# Fitting a minibinder to a polyketide cyclase

How does a small protein grip a surface that is partly oily and partly polar? The target here, a polyketide cyclase from Bacteroidota, presents helices rich in phenylalanine and leucine beside strands and loops that expose charges and backbone groups. A binder must cover the nonpolar surface without crowding it, and offer partners to any polar groups it takes away from water.

Target sequence: MVSFASLKQTIMYLKSILLTVNSLIISAGLFAQNNGKMKSINNKAPVKCSKSITINASSERVWKILTDIDNWNTWQTEIHNPKLNGELLPETTFDWKTGGVKIHSTLHTVEPFKRFGWTGKATGMFAIHNWTLTEINGQTMVTVDESMDGFLAKLFKKSFNKNLEKGMHTWLELLKKECEK

Starting binder, 73 residues: EDDDAVFDIDMDDMSPEDRELVRELKELIRKVANAGSDEEREEAMRELKRFVKKNPNHESGDLIMNIISSIFR

Structure prediction before any mutation:
Amino acid sequence: MVSFASLKQTIMYLKSILLTVNSLIISAGLFAQNNGKMKSINNKAPVKCSKSITINASSERVWKILTDIDNWNTWQTEIHNPKLNGELLPETTFDWKTGGVKIHSTLHTVEPFKRFGWTGKATGMFAIHNWTLTEINGQTMVTVDESMDGFLAKLFKKSFNKNLEKGMHTWLELLKKECEK
Amino acid sequence: EDDDAVFDIDMDDMSPEDRELVRELKELIRKVANAGSDEEREEAMRELKRFVKKNPNHESGDLIMNIISSIFR
Repeated sequence: MVSFASLKQTIMYLKSILLTVNSLIISAGLFAQNNGKMKSINNKAPVKCSKSITINASSERVWKILTDIDNWNTWQTEIHNPKLNGELLPETTFDWKTGGVKIHSTLHTVEPFKRFGWTGKATGMFAIHNWTLTEINGQTMVTVDESMDGFLAKLFKKSFNKNLEKGMHTWLELLKKECEK
Repeated sequence: EDDDAVFDIDMDDMSPEDRELVRELKELIRKVANAGSDEEREEAMRELKRFVKKNPNHESGDLIMNIISSIFR
């Protein structure tokens, strides 16, 4: 008679294998979808901002500076300890610090010279942060968009909207300065 | 989602007083997230809001508002 303990171990191993395979299949499917589609900000979010600036540089130069995450701290004075955790591709994560807060972000869009976007998640907060580059006559229009959802965003929306607007302005001015050196 | 995912604050350079404020802030955020009813959630949200506004012009109050505002940058 096969023991019940041996059968339970076999069932647990099979369940573990099935969960692992299903997780891998789900991850592969989501990765393929994310590679082909830009994630838009939530226009109904309690906190959101969109700003643009024209930079006197090619989109290639702007792209290289903007996406060099490991070196953001050399020109973006509010950012500390930036670290890209792999290749510059969708689903790669990066870690960085601003305002004394360590942030873990996930790239959702990497379209060279055109679009760059990430998400950030924490309890009570979800953010979508997007960049769009459009080159015309040797200059690049850069648009940055962000939306923030969650109970913290709702609870403190006035402060978040004010600080997001200031933060986006700072991002764009520092990027312009660095690109135009 | 995880306890550490509330937000991860670099406390290495903080005073013991500031570290305690950050720990209290994180606990209040967890209370909102873990509330078992709408009534518990609303009370926890009022407590969190009161904590953040308690010292708006004090150095510690500025720290708390800066931390909250930086979560999304």

All structures and binding outcomes here are computed predictions, not measurements.

The binder's N-terminal loop runs along the target's Gly100 and Lys102, and its three helices reach the target's nonpolar side chains. Each mutant carries a single change and is compared with the baseline, the best design up to that point.

## The C-terminal end and the helical faces

The first change is Phe72 to Asn, in the binder's C-terminal loop, where the ring lies against the target's Met125 and Ala127. It is predicted to be neutral for binding, and the baseline stands. Asn72 touches Met125 and Met148, while binder Ile9 and Arg73 gain contacts and Ser70 loses its hold on the target's Gly99. These adjustments may offset the missing ring.

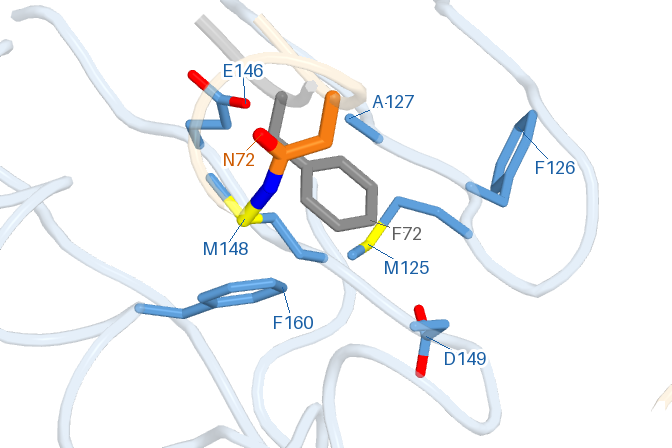
Phe72 to Asn near Met125, Ala127 and Met148, with the old side chain gray, the new one orange and target residues blue. These views use one predicted model apiece and draw its polar contacts as dashes; only those that persist from model to model count as bonds in the text.

Ala33, in binder helix 1, only grazes the target's Thr123 and Phe151. Binding is evaluated for Ala33 to Tyr, which hurts it greatly in the prediction. The mutant cannot be placed reliably on the target. A likely reading is that this gap accepts a methyl group but is too narrow for a phenol ring.

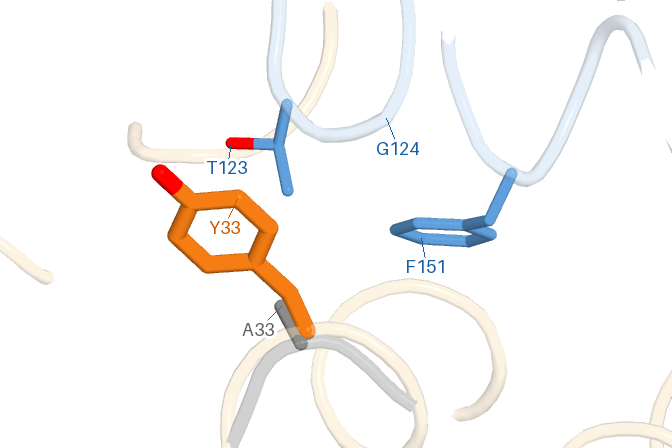
Ala33 to Tyr, laid onto the earlier pose, near the target's Thr123 and Phe151.

Ile71, in helix 3, rests on the target's Met125. The binder carrying Ile71 to Asn is predicted to underperform the baseline. Its position on the target is uncertain, but an amide is plausibly a poor substitute for branched hydrocarbon beside methionine.

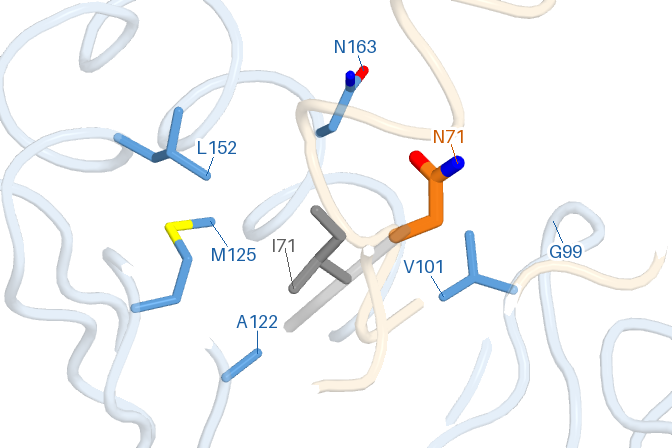
Ile71 to Asn, laid onto the earlier pose, near the target's Val101, Ala122 and Met125.

Val32 to Ile adds one carbon where helix 1 meets the target's Phe151. The change is computed to be unfavorable for binding, and no dependable arrangement emerges. Both residues are nonpolar and branched, so the difficulty may simply be room.

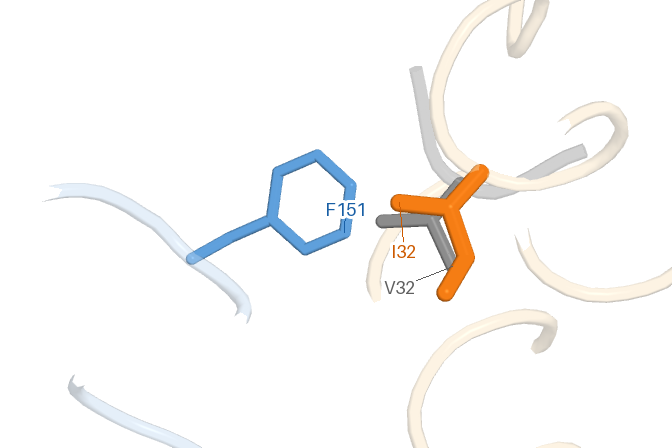
Val32 to Ile beside the target's Phe151.

Ile71 to Leu keeps the size of the side chain touching the target's Met125 but moves its branch point. This hurts predicted binding. Leu71 contacts Val101 instead of Met125, and a new salt bridge from binder Asp8 to the target's Lys102 does not compensate. Together with the Asn mutant, this suggests that shape matters here as well as hydrophobicity.

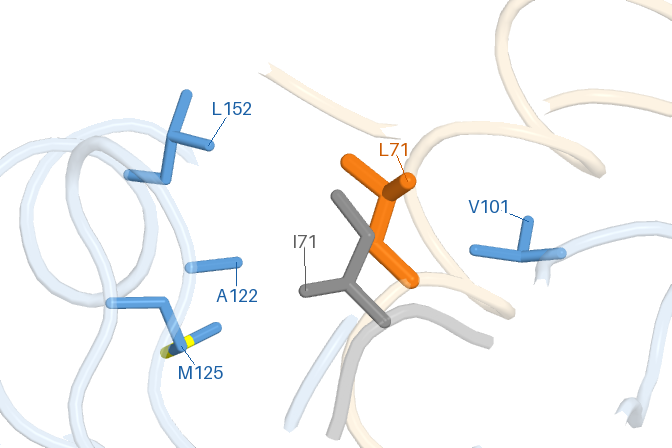
Ile71 to Leu among the target's Val101, Ala122 and Met125.

Leu48, in helix 2, nestles against the target's Leu155 and Phe156. With Leu48 to Phe, the binder is expected to fall far short of the baseline. The model finds no trustworthy placement. A rigid ring probably cannot settle into the space that leucine fills, however suitable its chemistry.

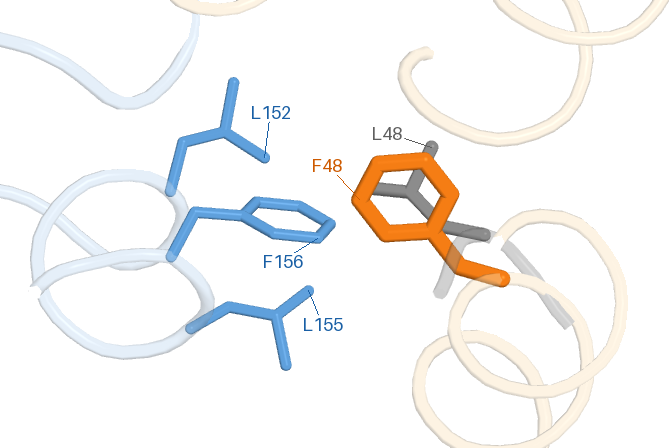
Leu48 to Phe near the target's Leu152, Leu155 and Phe156.

Ser70 to Ala removes a hydroxyl from helix 3, where it touches the target's Gly99. The prediction is unfavorable for binding, with no clear bound structure. Glycine leaves the backbone exposed, so this spot may prefer a polar neighbor, although Ser70 shows no hydrogen bond to it.

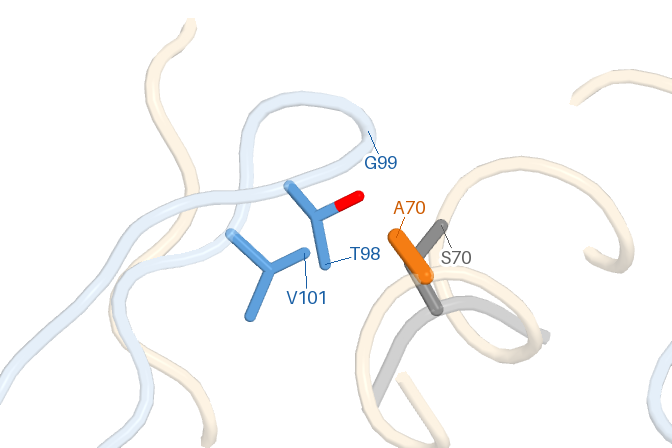
Ser70 to Ala near the target's Thr98, Gly99 and Val101.

Phe72 to Gln replaces the ring on the target's Met125 and Ala127 with a flexible amide. Modelled binding suffers badly, and the mutant has no reliable position. Since Asn is tolerated, polarity alone cannot be the cause. The longer reach of Gln may put its amide somewhere unsuitable, but the contacts do not settle this.

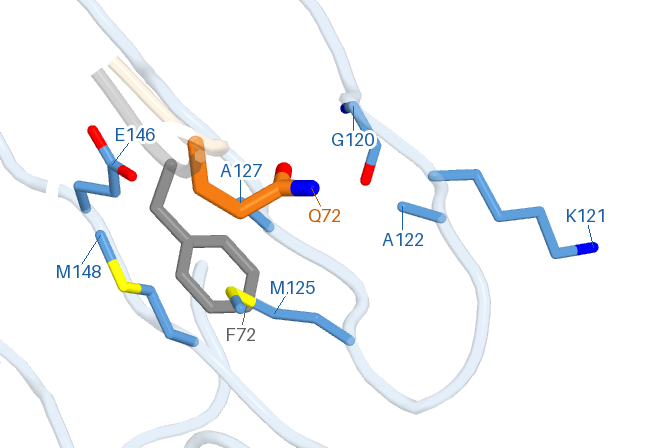
Phe72 to Gln near the target's Met125, Ala127 and Met148.

Ile67, in helix 3, leans on the target's Val101. The mutant with Ile67 to Phe underperforms the baseline in computed binding. How it would sit is unresolved. Val101 adjoins the stretch that pairs with the binder's N-terminal loop, so a ring may crowd that junction.

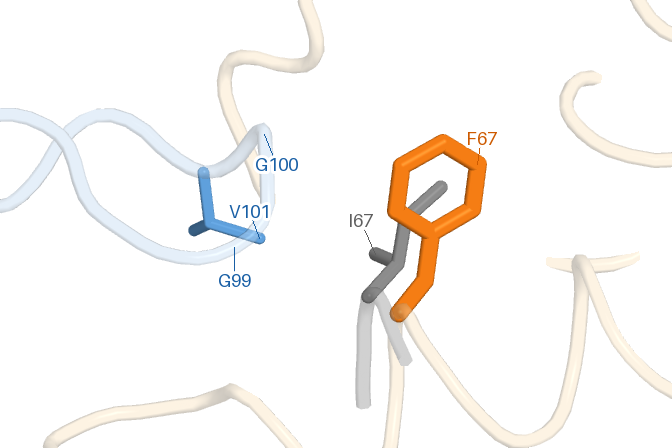
Ile67 to Phe near the target's Gly99, Gly100 and Val101.

Ile71 to Arg puts a long, charged side chain at the contact with the target's Met125. It is predicted to be unfavorable for binding and yields no convincing placement. Burying a charge is costly, and the results for Asn, Leu and Arg together suggest a nonpolar space shaped for isoleucine.

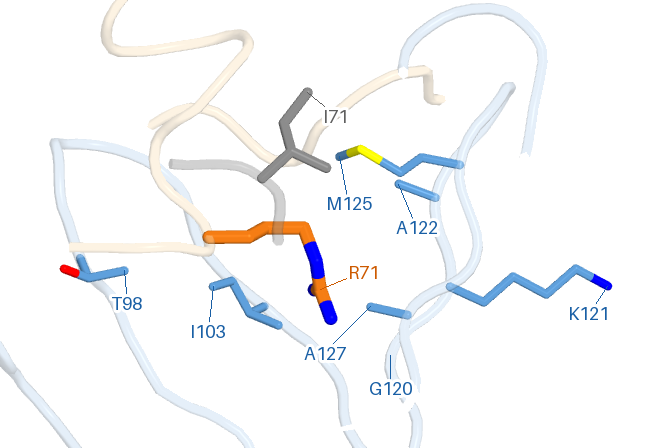
Ile71 to Arg near the target's Ile103, Ala122 and Met125.

## Helix 3 opposite the target's Asn163

Binder Ser69 touches the target's Asn163 and hydrogen bonds to it. Binding is evaluated for Ser69 to Phe, which helps in the prediction, and this mutant becomes the baseline. The ring gives up the hydrogen bond but packs against Met148, Phe160, Asn163 and Leu164.

Elsewhere, binder Ile9 reaches the target's Gly100, and Arg73 reaches its Trp96 and Thr98. The backbone-to-backbone bond from binder Ala5 to Thr123 is lost, as is the Ile71 contact with Met125. The likely lesson is that serine leaves a nonpolar pocket empty, and filling it is worth more than an exposed hydrogen bond.

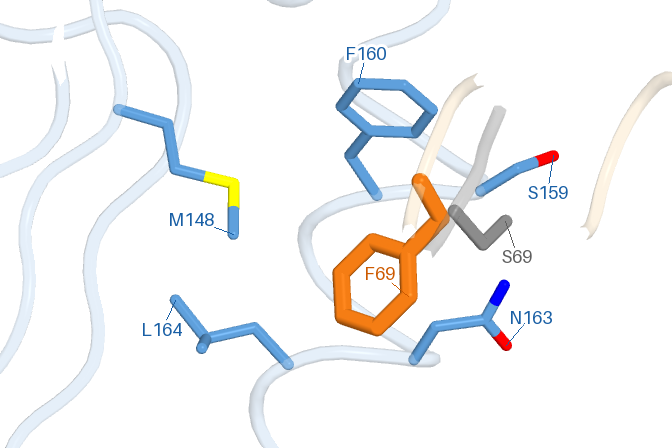
Ser69 to Phe among the target's Met148, Phe160, Asn163 and Leu164.

## The N-terminal loop

Binder Asp8 lies against the target's Lys102, and their backbones are hydrogen bonded. Carrying Asp8 to Val, the binder is predicted to underperform the baseline. Val8 keeps both interactions, while binder Ile9 leaves the target's Gly100 and Ser70 gains a bond to the Thr98 backbone. Losing a negative charge beside lysine may explain the result, even without a steady salt bridge in the baseline.

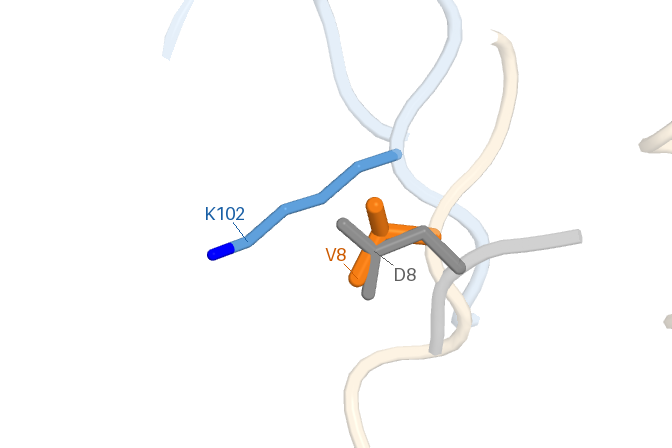
Asp8 to Val beside the target's Lys102.

Val6 now only brushes the target's Ala122 and Thr123. Val6 to Gln is computed to be unfavorable for binding. Gln6 makes closer contact with Lys121 and Ala122, but the binder loses a hydrogen bond from its Ala5 backbone to Thr123, the Ile9 contact with Gly100, and the Arg73 salt bridge to Glu78. The local gain seems to come at the cost of shifting other parts of the interface.

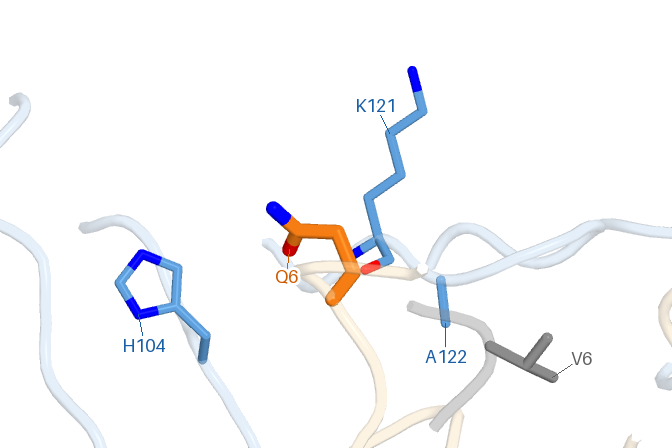
Val6 to Gln near the target's His104, Lys121 and Ala122, with the old binder laid onto the new pose.

## The patch around the target's Leu155 and Phe156

Ile68, in helix 3, sits against the target's Leu152, Phe156 and Phe160. Ile68 to Tyr severely hurts predicted binding, and the mutant cannot be positioned with confidence. A broad, rigid ring probably fits poorly here, and these neighbors offer its hydroxyl no good partner.

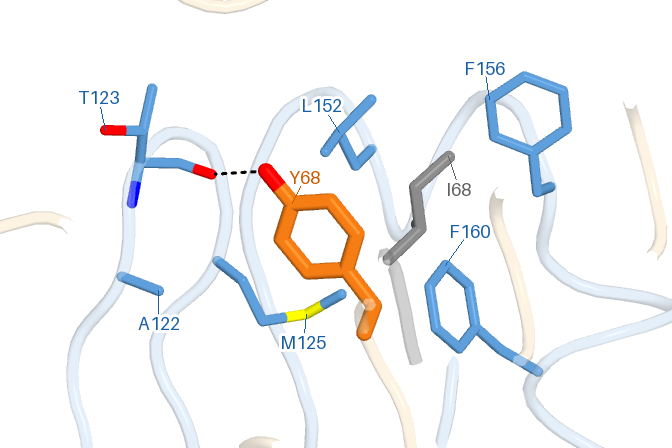
Ile68 to Tyr near the target's Leu152, Phe156 and Phe160.

Lys49, in helix 2, touches the target's Leu155. The binder carrying Lys49 to Leu is expected to underperform the baseline by a wide margin. Leu49 still touches Leu155, and binder Asp8 even gains a salt bridge to the target's Lys102, so the contacts do not explain the drop.

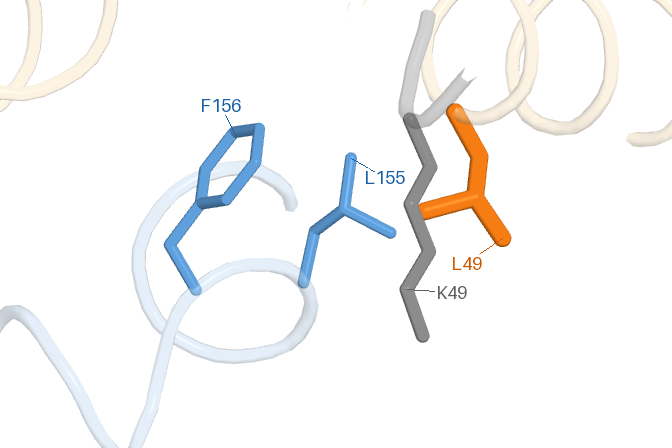
Lys49 to Leu near the target's Leu155 and Phe156.

Ile68 to Met places an unbranched side chain at the contact with the target's Leu152, Phe156 and Phe160. It is predicted to be favorable for binding and joins Phe69 in the baseline. Met68 keeps both phenylalanine contacts, though not the one with Leu152, and binder Met65 now reaches the target's Ser159. Sulfur interacts well with aromatic rings, and a flexible chain can probably adapt to this space as tyrosine cannot.

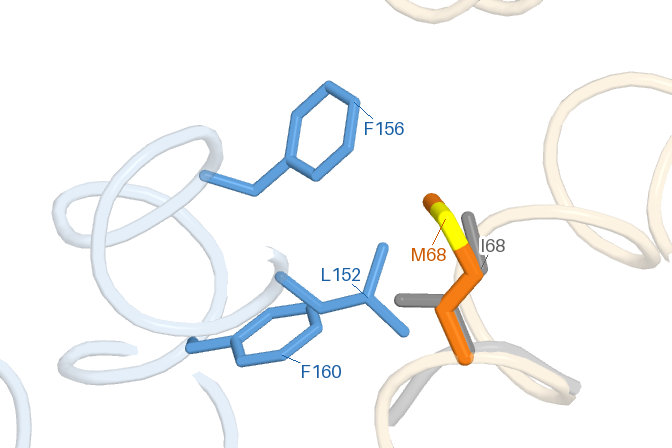
Ile68 to Met near the target's Leu152, Phe156 and Phe160.

## The edges at the target's Thr98 and Thr123

In the present baseline, binder Ser70 lies against the target's Thr98 and Val101. Binding is evaluated for Ser70 to Asn, which helps in the model, so the change is carried forward. Asn70 retains these neighbors. The new hydrogen bond comes from binder Asn66, to the backbone of the target's Gly99.

Binder Ala33 and Ile71 also gain contacts with Thr123 and Val101, respectively, while Leu48 leaves Leu155 and Arg73 leaves Thr98. A somewhat larger polar residue may seat the helix better, which is consistent with the earlier loss on changing serine to alanine.

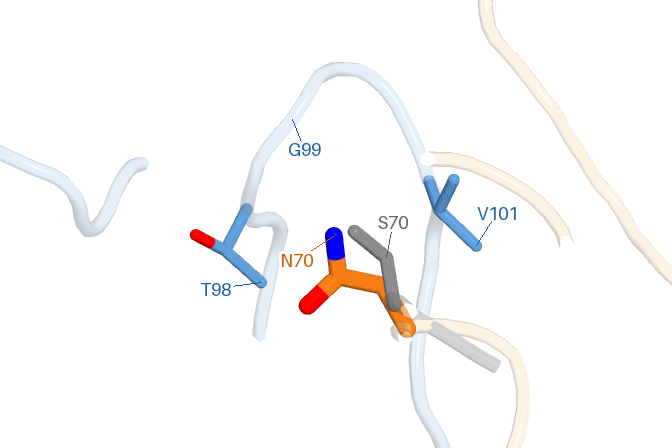
Ser70 to Asn near the target's Thr98, Gly99 and Val101.

Ala5, in the N-terminal loop, now has no lasting contact with the target. With Ala5 to Val, the binder roughly matches the baseline in predicted binding, and the change is not kept. Val5 just skims the target's Thr123, while binder Leu48 regains Leu155 and Ala33 loses Thr123. This position is probably too peripheral for a little extra bulk to matter.

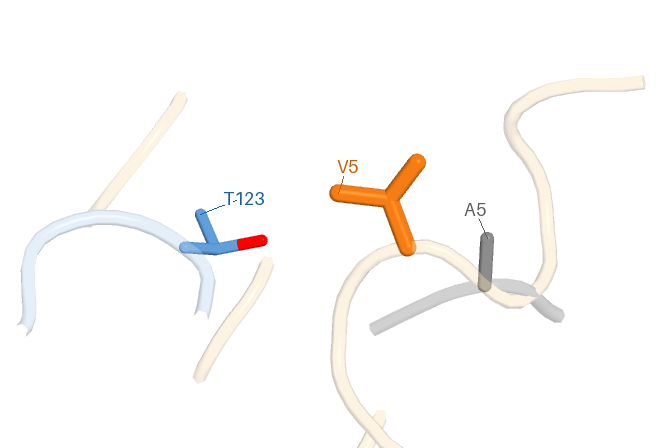
Ala5 to Val beside the target's Thr123.

## The assembled interface

The best design combines Ser69 to Phe, Ile68 to Met and Ser70 to Asn, all in helix 3. It is predicted to bind far better than the starting design, and its interface is modelled with confidence.

Final binder: EDDDAVFDIDMDDMSPEDRELVRELKELIRKVANAGSDEEREEAMRELKRFVKKNPNHESGDLIMNIMFNIFR

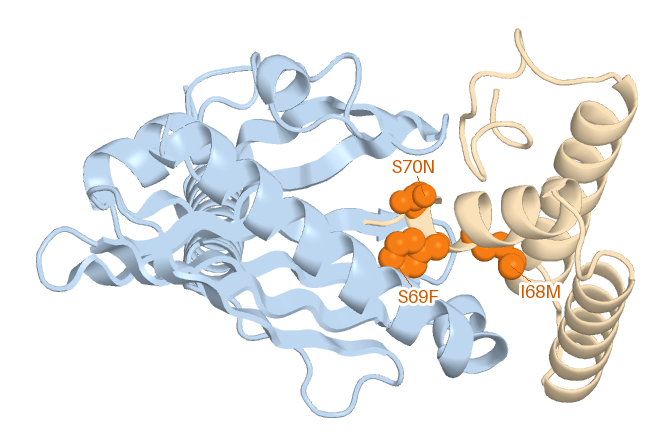
The whole final complex, with the target pale blue, the binder pale orange and the side chains that differ from the start as orange spheres.

## What this target wants

The predictions favor a nonpolar center built on helix 3 and the loop after it. Binder position 69 suits an aromatic ring, against the target's Met148, Phe160 and Leu164. Position 68 suits flexible methionine, which in the final model touches Leu152, Phe156 and Phe160. Isoleucine is preferred at 67, against Val101, and at 71, against Val101, Ala122 and Met125. Phe72 lies among target residues that include Met125, Phe126 and Ala127, although Asn is tolerated there in the starting design.

Around this center, the predictions favor modest side chains: binder Val32 on the target's Phe151, Ala33 on Thr123, and Leu48 on Phe156. At the polar edge they favor Asn70 beside the target's Thr98 and Asp8 beside its Lys102. The final model also has backbone bonds from binder Asp8 and Asp10 to Lys102 and Gly100, and salt bridges from binder Asp10 to Lys97 and from Arg73 to Glu146.

The changes to avoid are aromatic rings at binder positions 33, 48, 67 and 68, extra bulk at 32, Gln at 6 or 72, and polar or differently branched residues at 71. Replacing Asp8, Lys49 or the polar residue at 70 with hydrocarbon also lowers predicted binding. Added nonpolar bulk is favored where the target appears to have an empty pocket waiting for it.